# A nanobody against a Gordonia DUF3263 protein

The target was a DUF3263 domain-containing protein from Gordonia, and the sequence used may represent a single domain of it. The site was largely helical and offered both charged and hydrophobic side chains to the binder, a nanobody (VHH).

Target sequence: MDASETRPPGEADAPGAHLSDDDRAIIDLSKRHYRTADAHAEAVRTELGLSVVDYFRELNRLVDDPEALAYSPIVVKRLRRNKLR

Starting nanobody: QVQLVQSGGGLVQAGGSLRLSCAASVRDGSPDIMGWYRQAPGKQRELVADILRGGSTNYADSGKGRFTISRDNAKNTVYLQMNRLKPEDTAVYYCHAFKYSGDGGEAWGQGTQVTVSS

A model of the two together, with the target as the first chain:
Amino acid sequence: MDASETRPPGEADAPGAHLSDDDRAIIDLSKRHYRTADAHAEAVRTELGLSVVDYFRELNRLVDDPEALAYSPIVVKRLRRNKLR
Amino acid sequence: QVQLVQSGGGLVQAGGSLRLSCAASVRDGSPDIMGWYRQAPGKQRELVADILRGGSTNYADSGKGRFTISRDNAKNTVYLQMNRLKPEDTAVYYCHAFKYSGDGGEAWGQGTQVTVSS
Repeated sequence: MDASETRPPGEADAPGAHLSDDDRAIIDLSKRHYRTADAHAEAVRTELGLSVVDYFRELNRLVDDPEALAYSPIVVKRLRRNKLR
Repeated sequence: QVQLVQSGGGLVQAGGSLRLSCAASVRDGSPDIMGWYRQAPGKQRELVADILRGGSTNYADSGKGRFTISRDNAKNTVYLQMNRLKPEDTAVYYCHAFKYSGDGGEAWGQGTQVTVSS
């Protein structure tokens, strides 16, 4: 999506405005409760059309992305705690 | 901090079989996903098969029905049994391991040549 990147000076973007729709979908799917890791993997494959590896690779990238933190603070902070463990 | 050491591969006639092995060296636990990718000359690296720690498998169409992936979590080892090999299966095969945790625990094996002669 080609959102307007050139904005008048002094106007702040909405939280997470620079995340792609795909990035938002990845974060949103990661929020859900899954009974098993296999159920999580199945949701990734069927709803996002991604391999499980690509999904987690992108999720790991998003953990350090300030736009992802702005978009979903609770989820990203949770993922960061798990990374540090 | 996953290191992967591959074994297997080589030259085989069409219709033959090969078994690839890949052992992961990890400090704690097993990789969450292990799998195999391949790259033929002039082509992009593509997934062949992967397997989750829980045993769920996924296969690319090109090898479905002919290839079987398995893993031994106690040995942190993944295997690819390749049957009814075709010349189109000729490629360098790469072992892959991935951990969900956010340290980016991703690793690739060194690659092994599989050559299927007609």

Residues are numbered sequentially along each chain, not by an antibody scheme. All structures and binding effects described here were predicted by a model, and none is an experimental finding.

At the start, the binder's CDR2 loop faced target Asp38 and Arg45. Ile33 of CDR1 and His96, Phe98 and Tyr100 of CDR3 covered a hydrophobic patch formed by target Val52, Val53 and Phe56. Salt bridges joined binder Asp50 to target Arg45 and binder Glu106 to target Arg57. Each mutant was made from, and compared with, the best design so far, called the baseline.

## CDR3 beside target Phe56

Within the binder, lysine in place of Tyr100 increased the predicted affinity for the target. Tyrosine had rested against target Phe56. Lysine kept that contact and added a backbone hydrogen bond to target Asn60, while binder Leu52 lost its packing with target Asp38. Lysine's long hydrocarbon stem can lie along an aromatic ring, and its flexibility may have let the loop settle more comfortably. This mutant became the baseline.

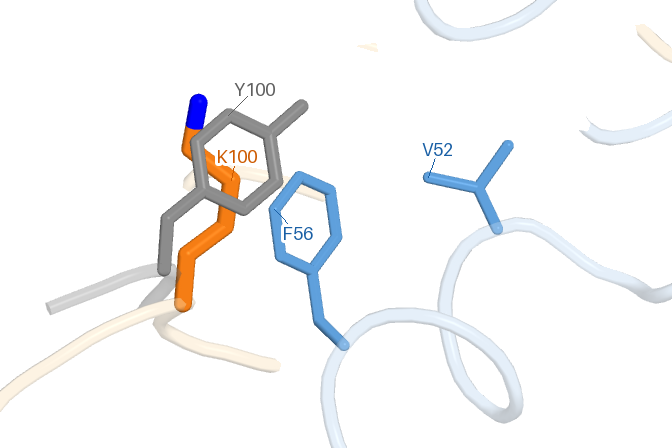
Lysine (orange) in place of binder Tyr100 (gray), with target Val52 and Phe56 in blue. Dashes in these pictures mark polar contacts in a single prediction; the text counts only contacts that most of the models share.

## CDR2 and the tip of CDR3

The next mutant combined valine in place of Leu52, lysine in place of Ser56, aspartate in place of Asn58 and isoleucine in place of Lys100: predicted binding was far below the baseline. Binder Ser56 had lain against target Asp38 and hydrogen-bonded to target Arg45. Binder Asn58 had also contacted Arg45, Lys100 had met target Phe56, and Leu52 had only grazed the site. The mutant could not be placed reliably on the target, and no single change could be blamed.

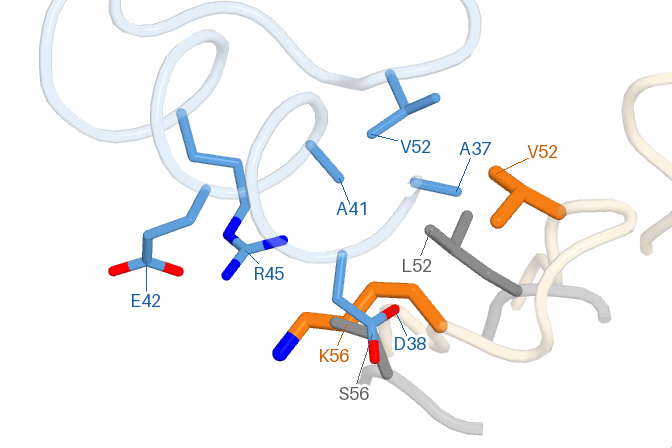
Lysine in place of binder Ser56 and valine in place of Leu52, with target Ala37, Asp38, Ala41, Glu42, Arg45 and Val52.

Given tryptophan in place of Gly102, the binder was expected to fall short of the baseline in binding the target. Glycine had only brushed target Lys83, and the mutant had no dependable binding geometry. With so little contact to lose, the cost may have come from fitting a bulky ring into the loop.

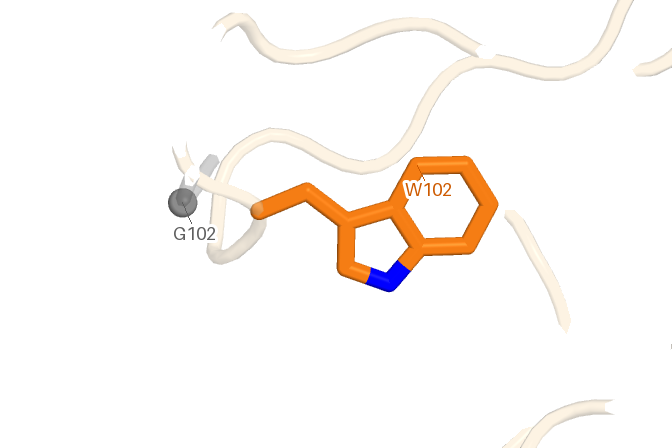
Tryptophan in place of binder Gly102, with no target residue close enough to be drawn.

Serine in place of the binder's Asp103 left its modelled affinity about the same. Neither side chain made a lasting contact with the target, which suggested that the negative charge contributed little. The baseline kept aspartate.

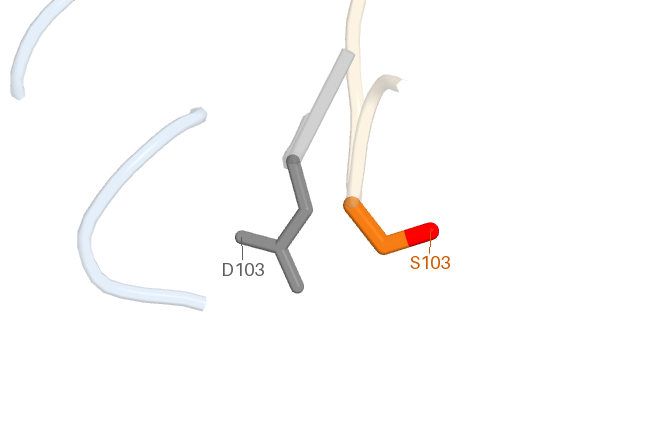
Serine in place of binder Asp103, with the old binder laid onto the new pose and no target residue near enough to draw.

Arginine in place of Ser56 on the binder sent computed binding sharply down from the baseline. Serine had fitted against target Asp38 while hydrogen-bonding to target Arg45, whereas no convincing complex emerged with arginine. A positive side chain might seem a good partner for Asp38, but this one was probably too long for the space and may have been repelled by Arg45.

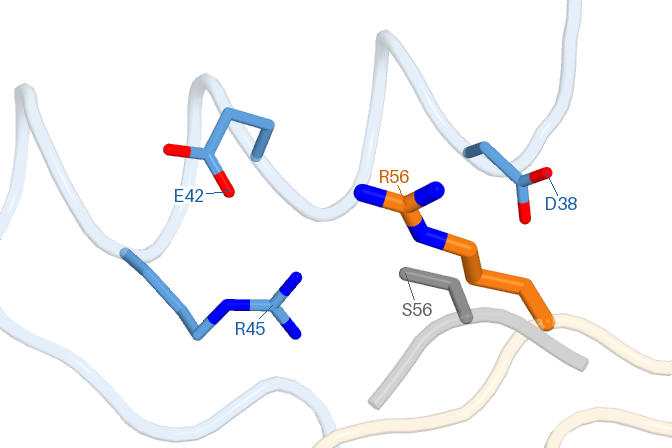
Arginine in place of binder Ser56, with target Asp38, Glu42 and Arg45.

## The hydrophobic patch and its charged neighbours

With glycine in place of Phe98, the binder was expected to bind far more weakly than the baseline. The phenyl ring had nestled against target Val53, Phe56 and Arg57, and without it the binder's position was uncertain. Glycine has no side chain to bury, so the change probably left a gap in the interface and may also have loosened CDR3.

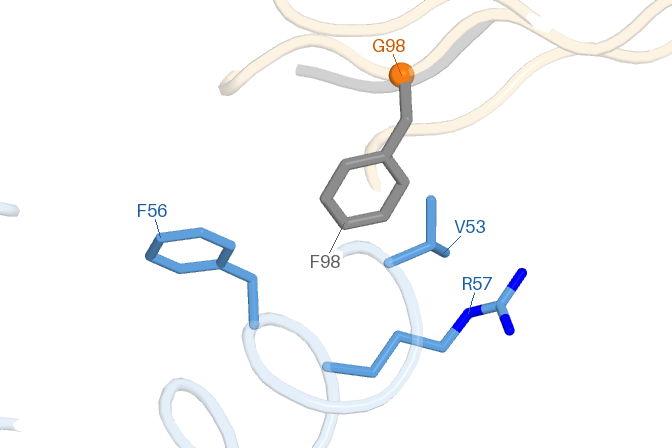
Glycine in place of binder Phe98, with the mutant laid onto the earlier design's pose beside target Val53, Phe56 and Arg57.

Together, isoleucine in place of Asp50, leucine in place of Phe98, glutamate in place of Gly102 and aspartate in place of Glu106 greatly decreased the binder's predicted affinity. In the baseline, Asp50 and Gly102 had only skimmed target Arg45 and Lys83, respectively, while Phe98 had covered the hydrophobic patch and Glu106 had formed a salt bridge with target Arg57. No reliable arrangement was found for the mutant. Losing the ring and shortening the acid at 106 were plausible costs, but their effects could not be separated from the rest.

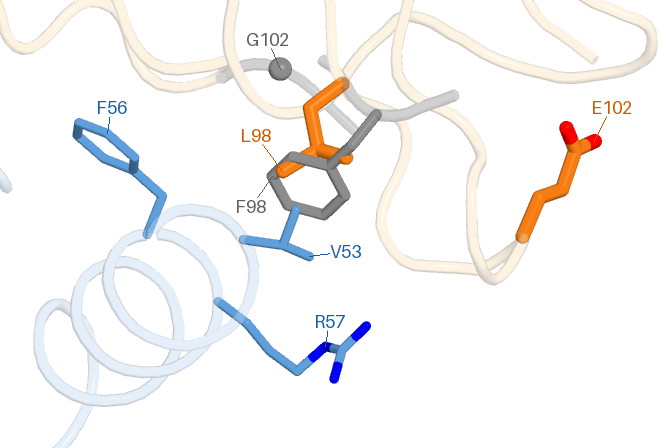
Leucine in place of binder Phe98 and glutamate in place of Gly102, with target Val53, Phe56 and Arg57.

## CDR2 beside target Arg45

Asparagine in place of Thr57 on the binder moved predicted binding up from the baseline. Threonine had scarcely reached target Arg45, whereas asparagine made a backbone hydrogen bond to it. Binder Leu52 also gained packing against target Ala37. Since both residues have the same backbone groups, the side chain may have acted indirectly, through the way CDR2 sat on the helix. Asn57 joined Lys100 in the new baseline.

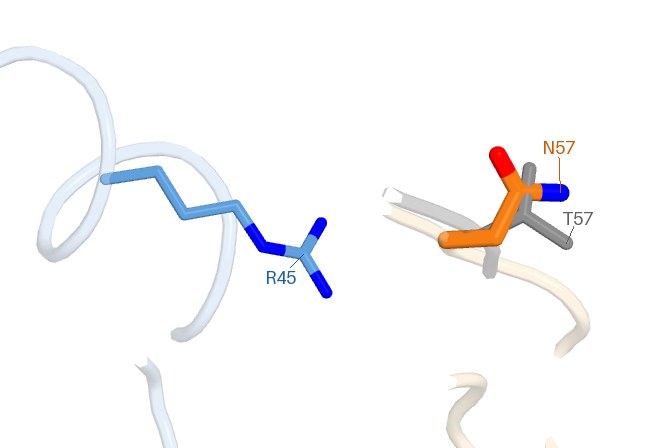
Asparagine in place of binder Thr57, with target Arg45.

Given lysine in place of Asn57, the mutant was expected to bind less well than this baseline. The backbone hydrogen bond to target Arg45 gave way to a glancing contact. Binder Ser56 lost its own hydrogen bond to Arg45 and gained one to target Asp38, binder Leu52 came away from target Ala41, and binder Lys100 regained a backbone hydrogen bond to target Asn60 that the baseline lacked. A positive charge near Arg45 may have unsettled CDR2 more than the new bonds could offset.

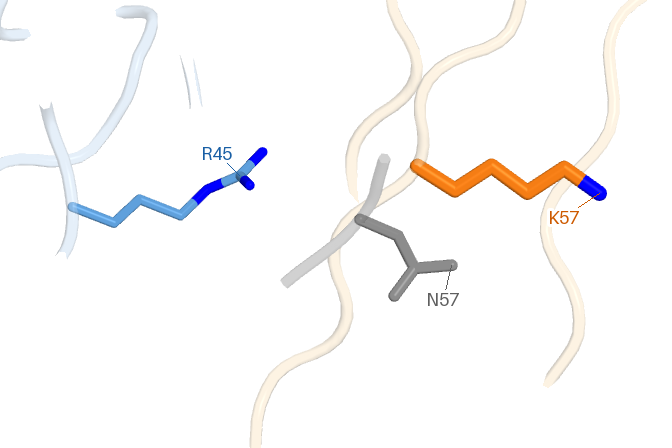
Lysine in place of binder Asn57, with target Arg45.

## Across the faces of CDR3 and CDR2

Within the binder, leucine in place of Lys100 greatly lowered the computed affinity. Lysine had lain against target Phe56, but the leucine mutant had no well-defined position on the target. Hydrophobicity alone was apparently not enough beside this ring, and lysine's unbranched shape or its charge may have mattered.

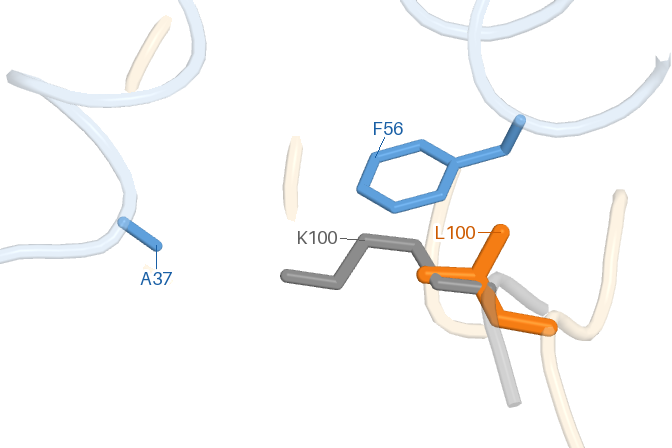
Leucine in place of binder Lys100, with target Ala37 and Phe56.

Arginine in place of Ser56 was then tried on the binder carrying Asn57: predicted binding fell far below the baseline. Here serine had packed against target Asp38, made a backbone hydrogen bond to it, and hydrogen-bonded to target Glu42 and Arg45. As before, arginine gave no trustworthy complex, supporting the inference that this polar niche suited a small side chain.

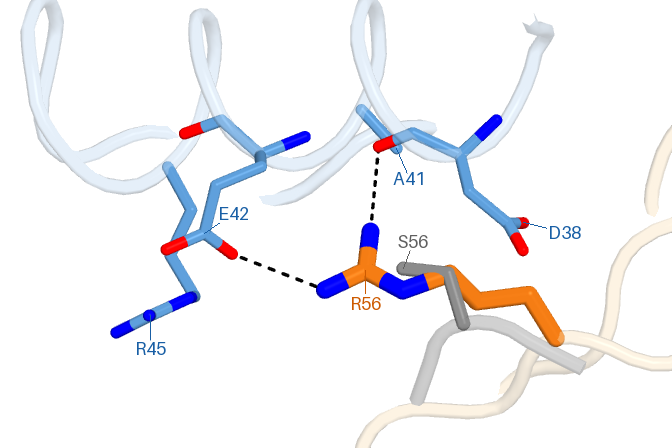
Arginine in place of binder Ser56, with target Asp38, Ala41, Glu42 and Arg45.

With tryptophan in place of Phe98, the binder was expected to fall well short of the baseline's affinity. Phenylalanine had fitted against target Val53, Phe56 and Arg57, while the tryptophan mutant could not be seated with confidence. Both removing and enlarging the ring had now cost a great deal, which pointed to a requirement for shape as well as hydrophobicity.

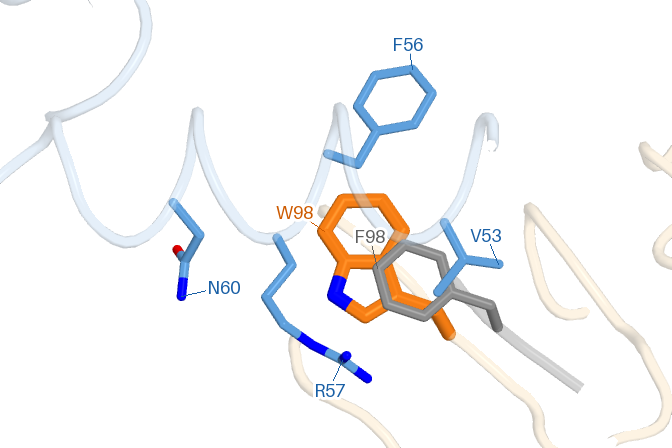
Tryptophan in place of binder Phe98, with target Val53, Phe56, Arg57 and Asn60.

Tryptophan in place of Gly102, this time alongside Asn57, greatly reduced the binder's modelled affinity. Glycine had lightly touched target Asn82, Lys83 and Arg85, and the mutant's placement was again unresolved. The large indole may have crowded this end of the target or distorted the loop.

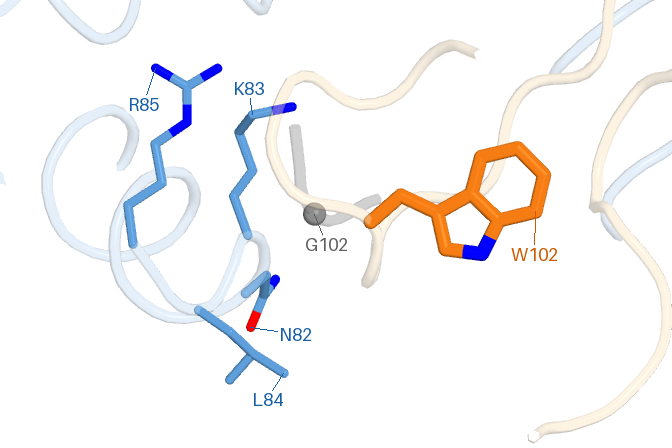
Tryptophan in place of binder Gly102, with target Asn82, Lys83, Leu84 and Arg85.

Tyrosine in place of Lys100 restored the binder's original residue, and predicted binding dropped steeply from the baseline. Both side chains contacted target Phe56, although binder Leu52 lost its packing with target Ala37. That small difference did not readily explain so large a fall, but the result agreed with the earlier preference for lysine.

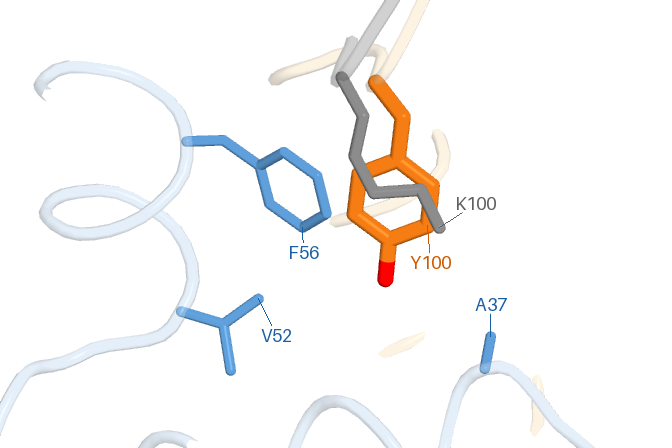
Tyrosine in place of binder Lys100, with target Ala37, Val52 and Phe56.

## The three loops, from target Val53 to the rim

Given valine in place of Ile33, glutamine in place of Gly55, serine in place of Asn58 and serine in place of Gly102, the mutant was expected to surpass the baseline in binding the target. Binder Val33 kept isoleucine's contacts with target Val52 and Val53, and Gln55, like glycine, hardly met target Asp38. Binder Ser58 retained the packing against target Arg45 and added a hydrogen bond to it. Where glycine had made only light contact, binder Ser102 rested against target Lys83 and hydrogen-bonded to its backbone.

Small hydroxyl side chains can supply hydrogen bonds with little crowding, which may explain the gain, but none of these changes was tested alone. All four passed into the baseline.

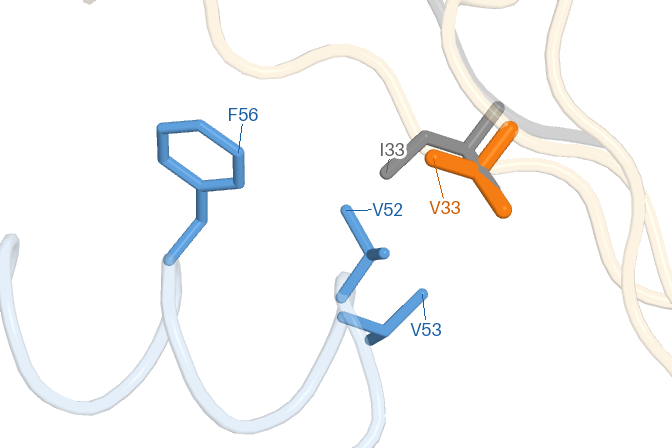
Valine in place of binder Ile33, with target Val52, Val53 and Phe56.

Within the binder, valine in place of His96 sharply decreased the predicted affinity. Histidine had leaned on target Val53, and the mutant yielded no credible bound structure. Short, branched valine probably could not reproduce the reach and flat surface of the imidazole ring.

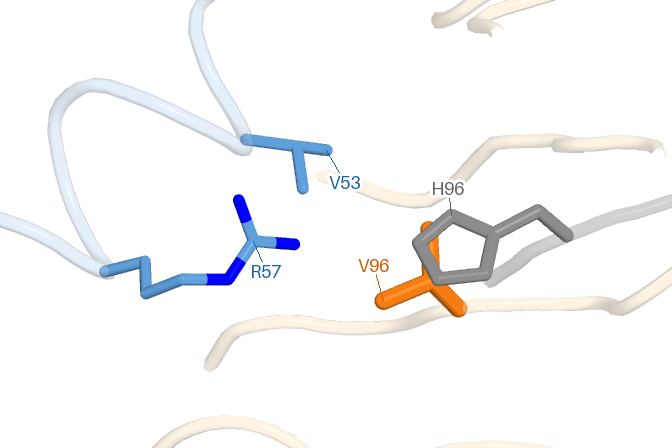
Valine in place of binder His96, with target Val53 and Arg57.

Threonine in place of Asn57 on the binder took computed binding far below the baseline. In this setting threonine kept the backbone hydrogen bond to target Arg45, while binder Val33 lost its packing with target Val52. That hydrogen bond alone therefore could not account for asparagine's advantage. A shift in how the nanobody sat was possible, but the contacts left the size of the loss unexplained.

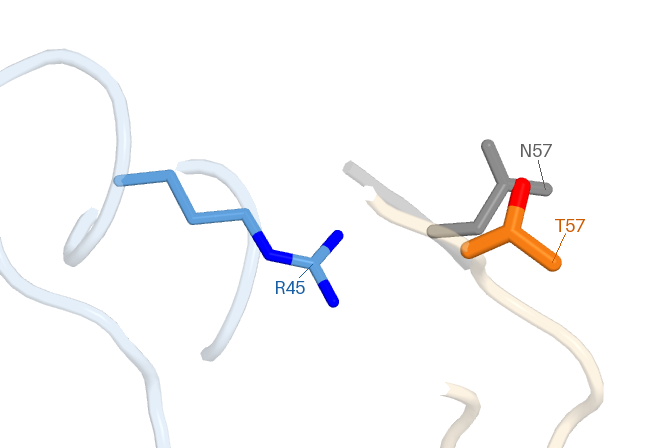
Threonine in place of binder Asn57, with target Arg45.

## The interface as a whole

The best design overall carried Val33, Gln55, Asn57, Ser58, Lys100 and Ser102. It was predicted to bind far better than the starting nanobody, and its interface was modelled with moderate confidence.

Final nanobody: QVQLVQSGGGLVQAGGSLRLSCAASVRDGSPDVMGWYRQAPGKQRELVADILRGQSNSYADSGKGRFTISRDNAKNTVYLQMNRLKPEDTAVYYCHAFKKSSDGGEAWGQGTQVTVSS

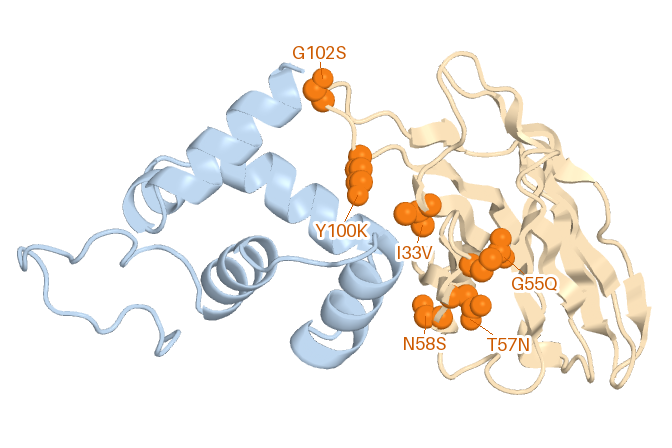
The whole final complex, with the target in pale blue, the binder in pale orange and the side chains that differ from the start as orange spheres.

Over target Val52, Val53 and Phe56, the predictions favored a closely fitted binder surface: phenylalanine at 98, histidine at 96, lysine at 100 and a branched aliphatic residue, valine or isoleucine, at 33. Along the target helix from Ala37 to Arg45, they favored compact polar residues in CDR2, especially serine at 56 and asparagine at 57, with binder Leu52 covering target Ala37 and Ala41.

Binder serines at 58 and 102 offered hydrogen bonds to target Arg45 and Lys83, though their support came only from a combined mutant. Binder Asp50 and Glu106 paired with target Arg45 and Arg57, which suggested keeping acids there, although neither was changed alone. Position 103 accepted either aspartate or serine.

On the binder, the predictions argued against arginine at 56, lysine or threonine at 57, valine at 96, glycine or tryptophan at 98, leucine or tyrosine at 100, and tryptophan at 102. Overall, they favored matching the shape of the hydrophobic patch and surrounding it with small hydrogen-bonding side chains over adding bulk or hydrophobicity.